# Mutating a minibinder against a diiron oxygenase

The target was a diiron oxygenase from Gandjariella thermophila, possibly a single domain of it, and the binder was a 77-residue, three-helix miniprotein. All structures and binding outcomes were predicted computationally, and none was measured.

Target sequence: MPNDKRLPEGIRETVADHADDETKHHAYFSTLLRYLWPAMTRQEQELAGPYIPRLIFAFLEPDYPSIALGLTAAGLNPEEVEQVMTETYTHEIVVEDVRRGAAPTLQYFVEAGALEHNATHEAFQEAGLIP

Starting design: FEALLKAFREALRRLKRLARREGNFGFVGFANFQIALLDLFEYVGRHNPDFPDRQRPLFEDIFRRFASGLREFRRSQ

The two are predicted to dock like this:
């Protein structure tokens, strides 16, 4: 088994140097997936493929608990917080924002043939990442 | 390998809490992604037991760099 401890420079620099550069975080996210996916066997890719939308949303979806706490600190009561969150982060708005932010990653998986596996294709459709 | 994954999760959860306190939501997303990736690795490893060993060097390197970054983040306060 190859044991390669030399990761691409972009990955190492992003992890080691700065945690708050949003552009570097997007590049790291995309680069790590581009590094990991080809290192998996086809069977492993078929197991992992349906899970990829969860990874994308974990990275890109808003951190709702932090936003709700901020609204409470600004003086909103629980009903007002829920109303603002519901009106601002509708399912359709959130999915559209995630899809837009993940466009390079989505293109990679299309080009890599990941969506040719039915379960993966269905998972991406269910998540709203593809039509 | 299980002990390493547990240490990863604990380090990532701590880092996420610190990032939330500082308002660094980009890094919260980064930490959430890493936690979900660990869940994926456990899922795949349950079906293909040699997968975790093949990917262990990647996760050990990432964990080491997160530990260094956490110390640097704490030091900058």
């Amino acid at each position: 088994m190859p044991n390669d401890k030399r990761l691409p420079e972009g990955i190492r620099e992003t992890v080691a140097d700065h945690a708050d550069d949003e552009t570097k975080h997007h590049a790291y996210f995309s680069t790590l997936l581009r590094y990991l996916w080809p290192a998996m066997t086809r069977q492993e890719q078929e197991l992992a493929g349906p899970y990829i939308p969860r990874l994308i949303f974990a990275f890109l979806e808003p951190d709702y608990p932090s936003i709700a706490l901020g609204l409470t600190a600004a003086g909103l009561n629980p009903e007002e917080v829920e109303q603002v969150m519901t009106e601002t982060y509708t399912h359709e708005i959130v999915v559209e924002d995630v899809r837009r932010g993940a466009a390079p990653t989505l293109q990679y998986f299309v080009e890599a043939g990941a969506l040719e596996h039915n379960a993966t294709h269905e998972a991406f459709q269910e998540a709203g990442l593809i039509p | 390998f299980e002990a390493l994954l547990k240490a990863f999760r604990e380090a990532l959860r701590r880092l996420k809490r610190l990032a939330r306190r500082e308002g660094n939501f980009g890094f919260v997303g980064f930490a959430n992604f890493q936690i979900a990736l660990l869940d994926l690795f456990e899922y795949v490893g349950r079906h293909n037991p040699d997968f975790p060993d093949r990917q262990r060097p990647l996760f050990e390197d990432i964990f080491r760099r997160f530990a260094s970054g956490l110390r640097e983040f704490r030091r900058s306060q």

Binder helix 2 lay across a largely helical site. Its F33 sat among target F29, L32, L55 and F59, and its Q34 hydrogen-bonded to target Y28. Helix 3 ran alongside, with I62 against target L32 and R65 near target R12 and V15. Salt bridges joined binder R20 to target D63 and binder R54 to target E44. This was the first working design, and each variant was built on and compared with the working design of the time.

## Design 1

L37E/L40F underperformed by a wide margin in silico and was discarded. In helix 2, L37 had rested on target L55, and L40 on target A48 and Y51. The variant could not be placed reliably. Burying a charge or crowding this hydrophobic surface with a ring could each have been responsible.

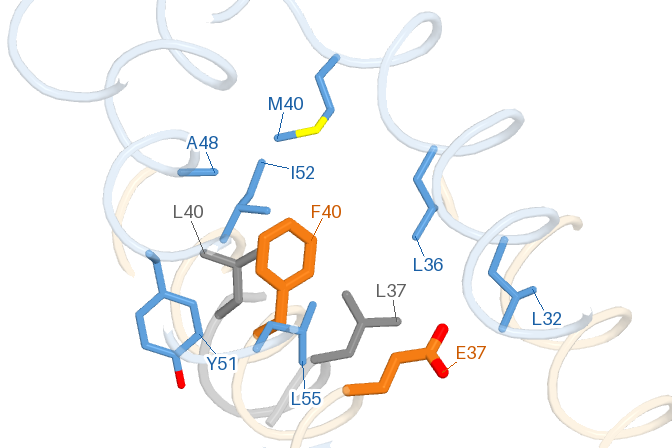
L37E/L40F near target A48, Y51 and L55, with old side chains in gray, new ones in orange and target residues in blue. In every panel, a dashed line is a polar contact in that particular model; the description keeps to bonds found in a majority of the models.

## Design 2

N24D/G26P performed on a par with the working design in silico and was not kept. Loop position 24 traded glancing contacts with target A19 and D20 for one with H18. In helix 2, G26 had grazed target H25, whereas proline leaned on target E22, to no evident benefit.

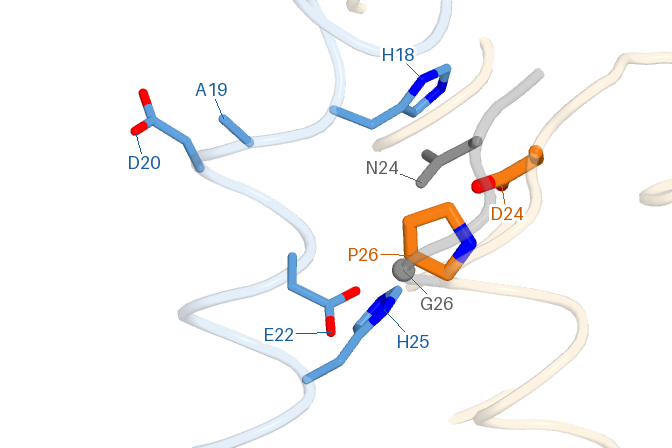
N24D/G26P beside target H18, A19, D20, E22 and H25.

## Design 3

N24V/F51K was dropped after underperforming in silico. N24 had been peripheral, but F51 in helix 3 had covered target M40 and E44. Replacing that ring with a flexible, charged chain may have been costly, although the pose was too uncertain to assign blame.

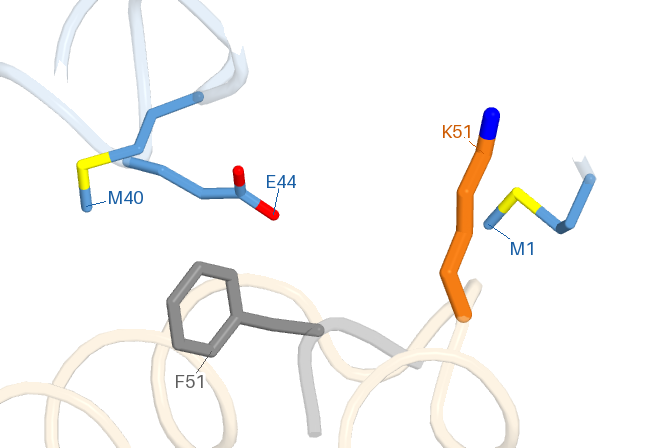
F51K laid onto the earlier design's pose, near target M40 and E44.

## Design 4

R65Y outperformed the starting sequence in silico and became the working design. The helix 3 arginine had touched target V15 and R12, bringing two positive charges together. Tyrosine lay against target I11, V15 and Y28, and the pose shifted. Relief of repulsion and a better fit to hydrophobic neighbours probably both helped.

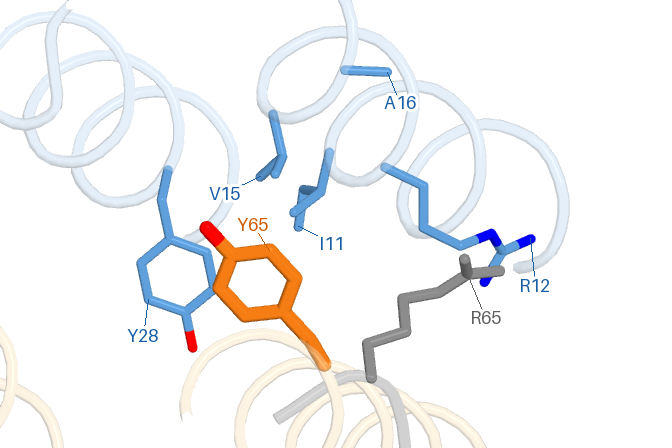
R65Y among target I11, R12, V15 and Y28.

## Design 5

G23A/F25N outperformed the working design in silico, and both mutations were carried forward. Loop position 23 made no consistent contact before or after. At the start of helix 2, F25 had rested on target S66, whereas asparagine hydrogen-bonded to the backbone of target D63, suggesting that a polar group suited this edge. Binder R20 gained contact with target P65, while L58 lost target Y35 and Y65 lost target I11. Neither mutation was tested alone.

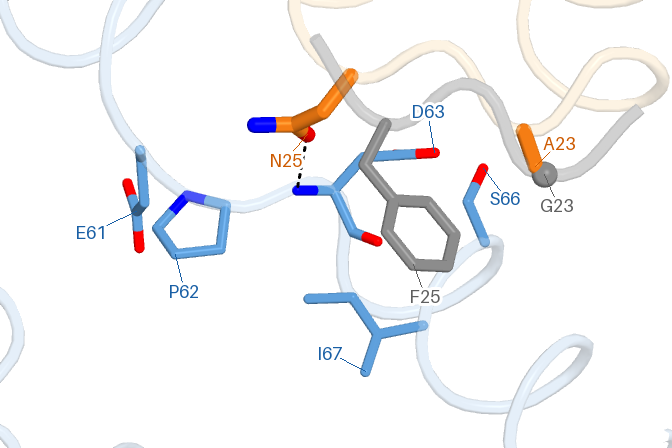
G23A/F25N near target P62, D63 and S66.

## Design 6

With V28A/G29S, in silico performance was essentially unchanged, so neither was retained. Both lay in helix 2. Alanine kept valine's contact with target D63, and serine skimmed target E61 and D63 as well as glycine's neighbours, A58 and F59. New links elsewhere, including a hydrogen bond from binder N32 to target D63 and a salt bridge from binder E72 to target K24, brought no net gain.

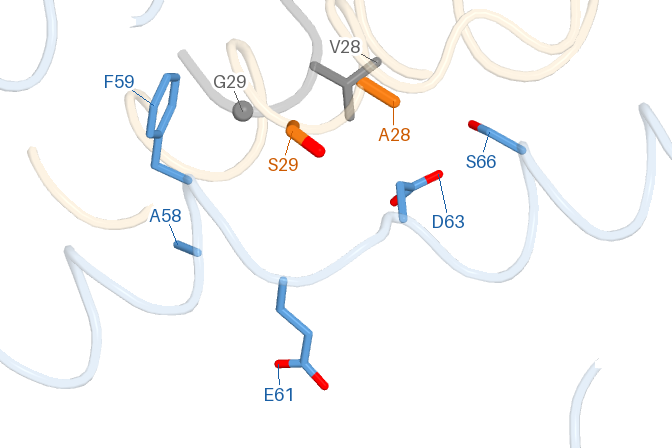
V28A/G29S beside target A58, F59, E61 and D63.

## Design 7

V44L/G69E outperformed its parent in silico and took over as the working design. In helix 2, the longer leucine kept valine's contacts with target E44 and L47 and also reached A48. In helix 3, G69 had only brushed target H18, but glutamate hydrogen-bonded to target H25. Either gain could have helped. Binder R20 and N25 also engaged target S66, the latter by a hydrogen bond, and E72 paired with target K24, while F51 lost target M40.

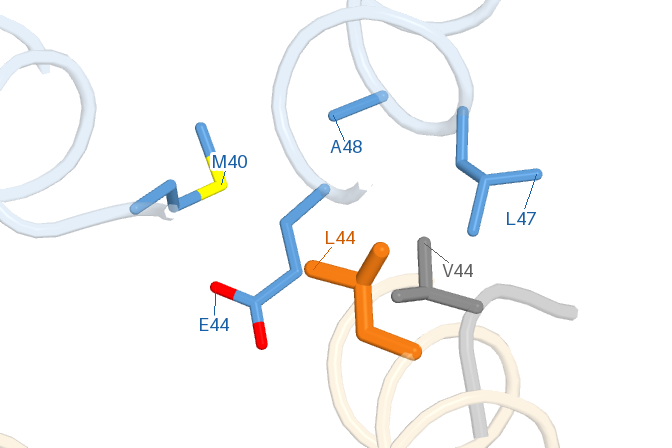
V44L near target E44, L47 and A48.

## Design 8

R20F/F27Y underperformed heavily in silico and was set aside. Phenylalanine at helix 1 position 20 still touched target P65 and S66 but could not form arginine's salt bridge with target D63. Tyrosine in helix 2 met target H25 just as F27 had. The missing charge pair seemed the likelier cause, although binder L58 also lost target L32.

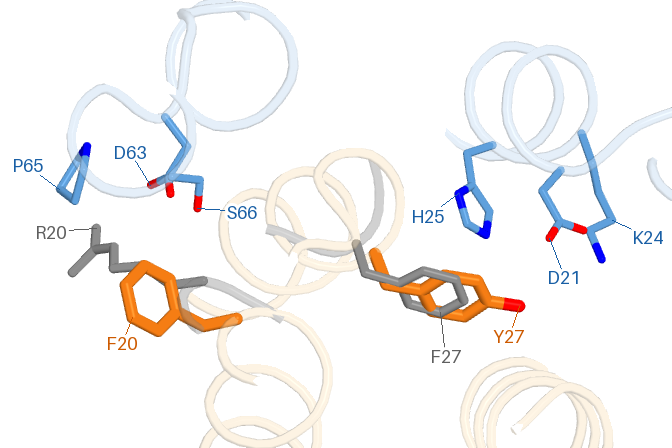
R20F/F27Y with target H25, D63, P65 and S66.

## Design 9

V28K/R54N was rejected, having underperformed severely in silico. V28 had lain against target D63, and R54 in helix 3 had formed a salt bridge with target E44. No dependable pose emerged. Neutral asparagine could not replace that charge pair, and lysine may have been too long for position 28 despite the nearby acid.

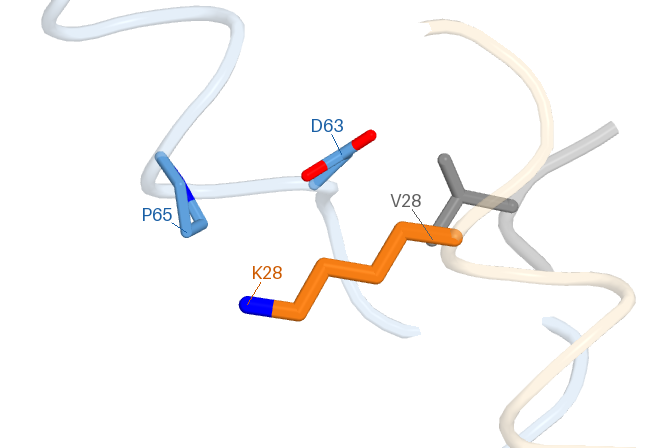
V28K beside target D63 and P65.

## Design 10

R21E/F27R fell far short in silico, underperforming the working design, which stayed in place. In helix 1, position 21 lost a faint contact with target L69. F27 had sat against target H25, but arginine only grazed H25 and D21, suggesting that a ring fitted better. Binder Q34 also lost its hold on target Y28, and N25 its hydrogen bond to target S66.

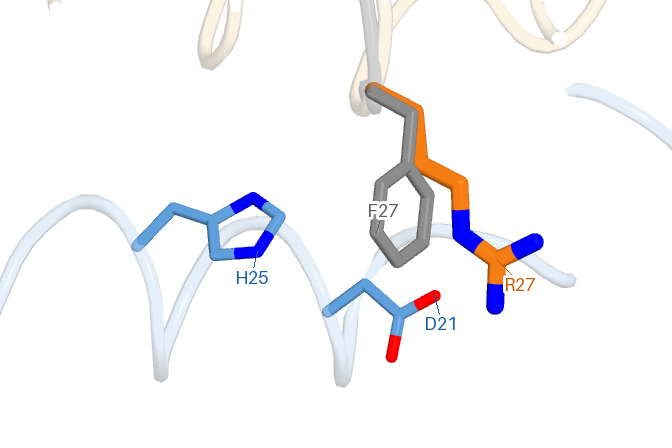
F27R near target D21 and H25.

## Design 11

V28A/Y65I underperformed in silico and was not adopted. Alanine again preserved the contact with target D63, but isoleucine touched target P8 in place of Y28. Binder R20 and N25 both let go of target S66, while N32 gained a hydrogen bond to target D63. Since V28A had been tolerated in design 6, suspicion fell mainly on losing the tyrosine.

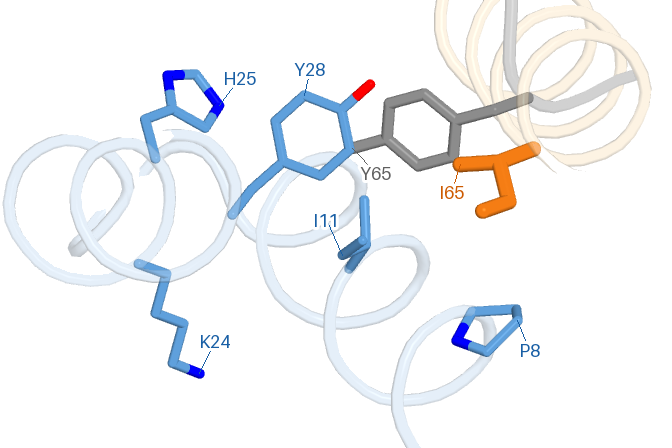
Y65I with target P8, I11 and Y28.

## Design 12

For F41V/N48Y, the outcome was marked underperformance in silico, and both were abandoned. F41 in helix 2 had contacted target L36, and N48 in the following loop had hydrogen-bonded to target E44. The variant's position was unresolved. Valine may have left a gap, or tyrosine may have been too bulky to reproduce that bond.

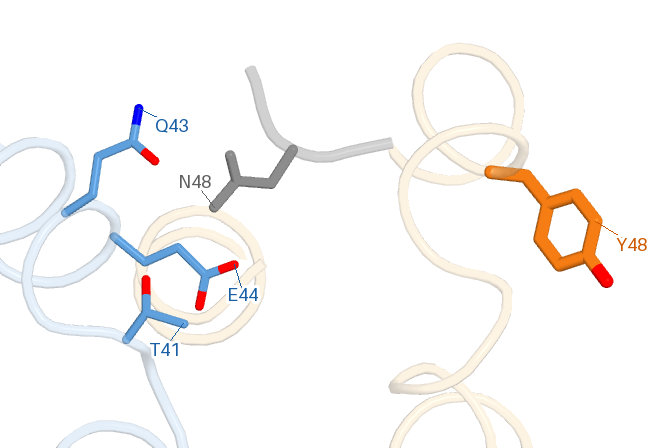
N48Y laid onto the earlier design's pose, near target T41, Q43 and E44.

## Design 13

L58F underperformed the working design in silico, so leucine stayed. Both side chains at this helix 3 position contacted target L32 and L36. Binder F33 gained target L33, but the N25 hydrogen bond to target S66 and the E72 salt bridge to target K24 disappeared. The larger ring may have nudged the binder enough to weaken these distant links.

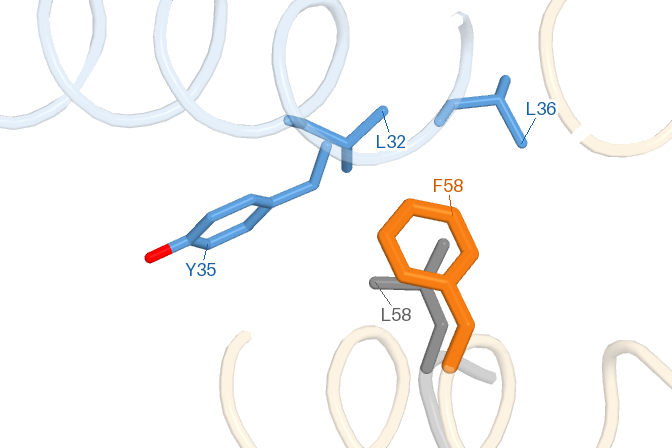
L58F beside target L32, Y35 and L36.

## Design 14

I62Y was discarded after it underperformed sharply in silico. Tyrosine preserved this helix 3 position's contact with target L32, but binder Q34 lost both its hydrogen bond and its packing with target Y28. The space probably suited a compact aliphatic side chain, with the long ring disturbing its neighbours.

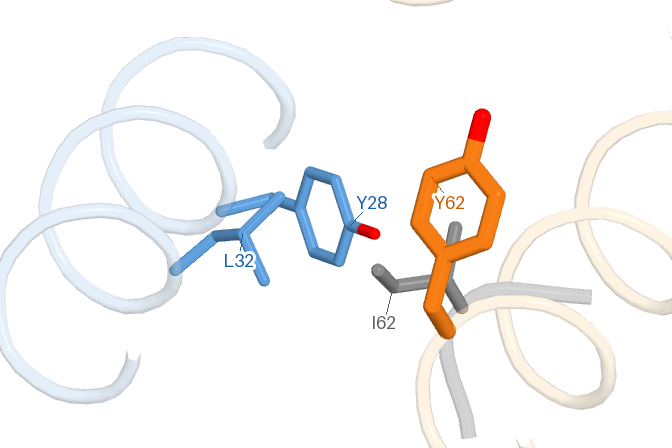
I62Y next to target Y28 and L32.

## Design 15

R20H underperformed substantially in silico, and arginine was retained. Histidine hydrogen-bonded to target D63, but the salt bridge and the contacts with target P65 and S66 were gone, as was binder N25's bond to S66. Together with design 8, this suggested that the position needed arginine's charge and reach, since neither packing nor a hydrogen bond alone had sufficed.

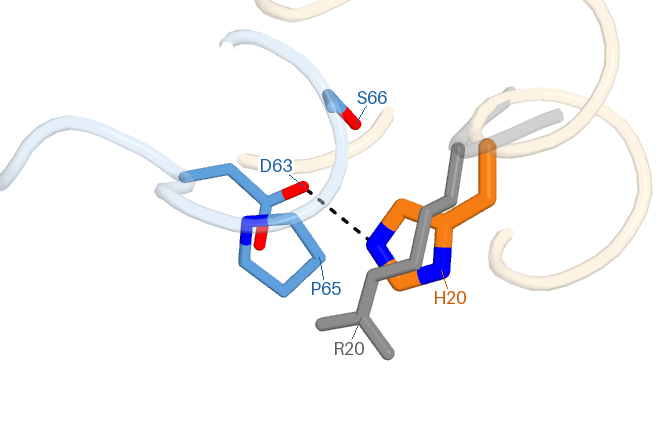
R20H near target D63, P65 and S66.

## Design 16

G26D/G29S outperformed the working design in silico and replaced it. These helix 2 glycines had made only marginal contacts. Aspartate now nestled against target H25 and hydrogen-bonded to it, while serine met target F59 and bonded to its backbone. Binder F33 gained target L33, although L58 lost target L32 and L36. Small polar groups appeared to make use of vacant space. G29S had formed no such bond in design 6, so its contribution may have depended on the surrounding mutations.

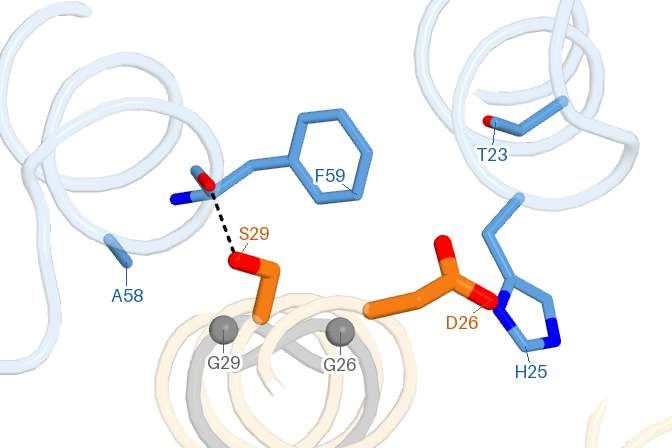
G26D/G29S beside target H25, A58 and F59.

## Design 17

N24D/Y65I underperformed in silico and went no further. Position 24 had no lasting target contact in either form. Isoleucine kept the contact with target Y28 this time, yet binder R20 and N25 again lost target S66, and F27 lost target H25. New contacts from binder D26 to target E22 and N32 to target D63 did not compensate. Both Y65I variants thus hinted that tyrosine helped hold the wider pose.

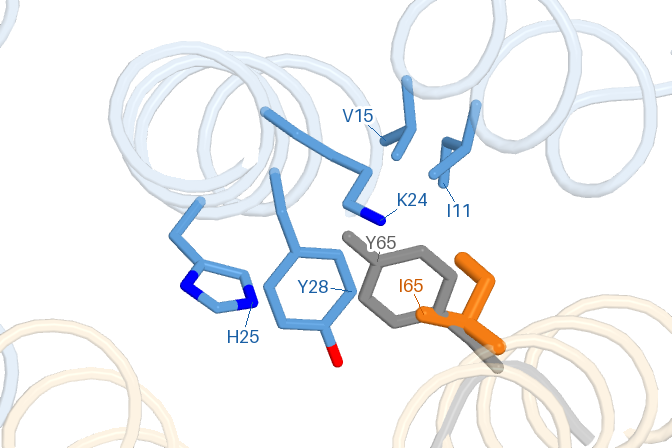
Y65I among target I11, V15, H25 and Y28.

## Design 18

R21A roughly matched the working design in silico and was not taken up. Arginine had lacked a persistent target partner, and alanine merely brushed target L69, while binder Y65 gained contact with target H25. Position 21 appeared dispensable, which pointed toward F27R in design 10, although glutamate at 21 was never tested alone.

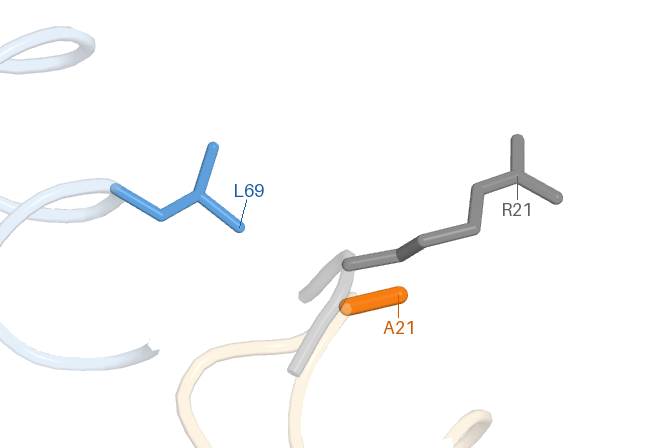
R21A near target L69.

## The final design and what the target wants

Design 16 was the best overall, carrying G23A/F25N/G26D/G29S/V44L/R65Y/G69E. It far outperformed the start in silico, and its interface was predicted with confidence.

Final sequence: FEALLKAFREALRRLKRLARREANNDFVSFANFQIALLDLFEYLGRHNPDFPDRQRPLFEDIFRYFASELREFRRSQ

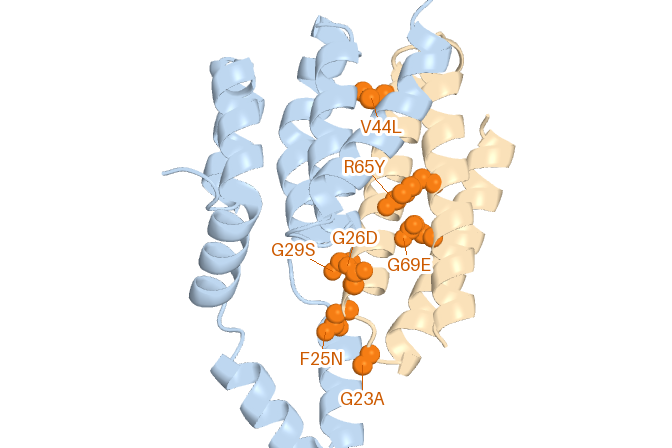
The whole final complex, with the target in pale blue, the binder in pale orange and side chains that differ from the start as orange spheres.

The predictions favored a hydrophobic centre, with binder F33, L37, L40, F41, L44 and I62 covering the target surface around L32, L36, L47, Y51, L55 and F59. At target Y28, they favored a hydrogen bond from binder Q34 and tyrosine at 65. Around the edges, they favored arginine at binder 20 for target D63, and a ring at 27 with acids at 26 and 69 for target H25. Small polar side chains at binder 25 and 29 suited target S66 and the F59 backbone, while N48, F51 and R54 surrounded target E44. Apart from positions 20, 62 and 65, these preferences rested on paired mutations or modelled contacts alone.

The predictions disfavored replacing binder R20, placing arginine near target R12, and enlarging binder 58 or 62 to an aromatic ring. Less certainly, they also argued against putting charge into the hydrophobic centre or removing the partners of target E44.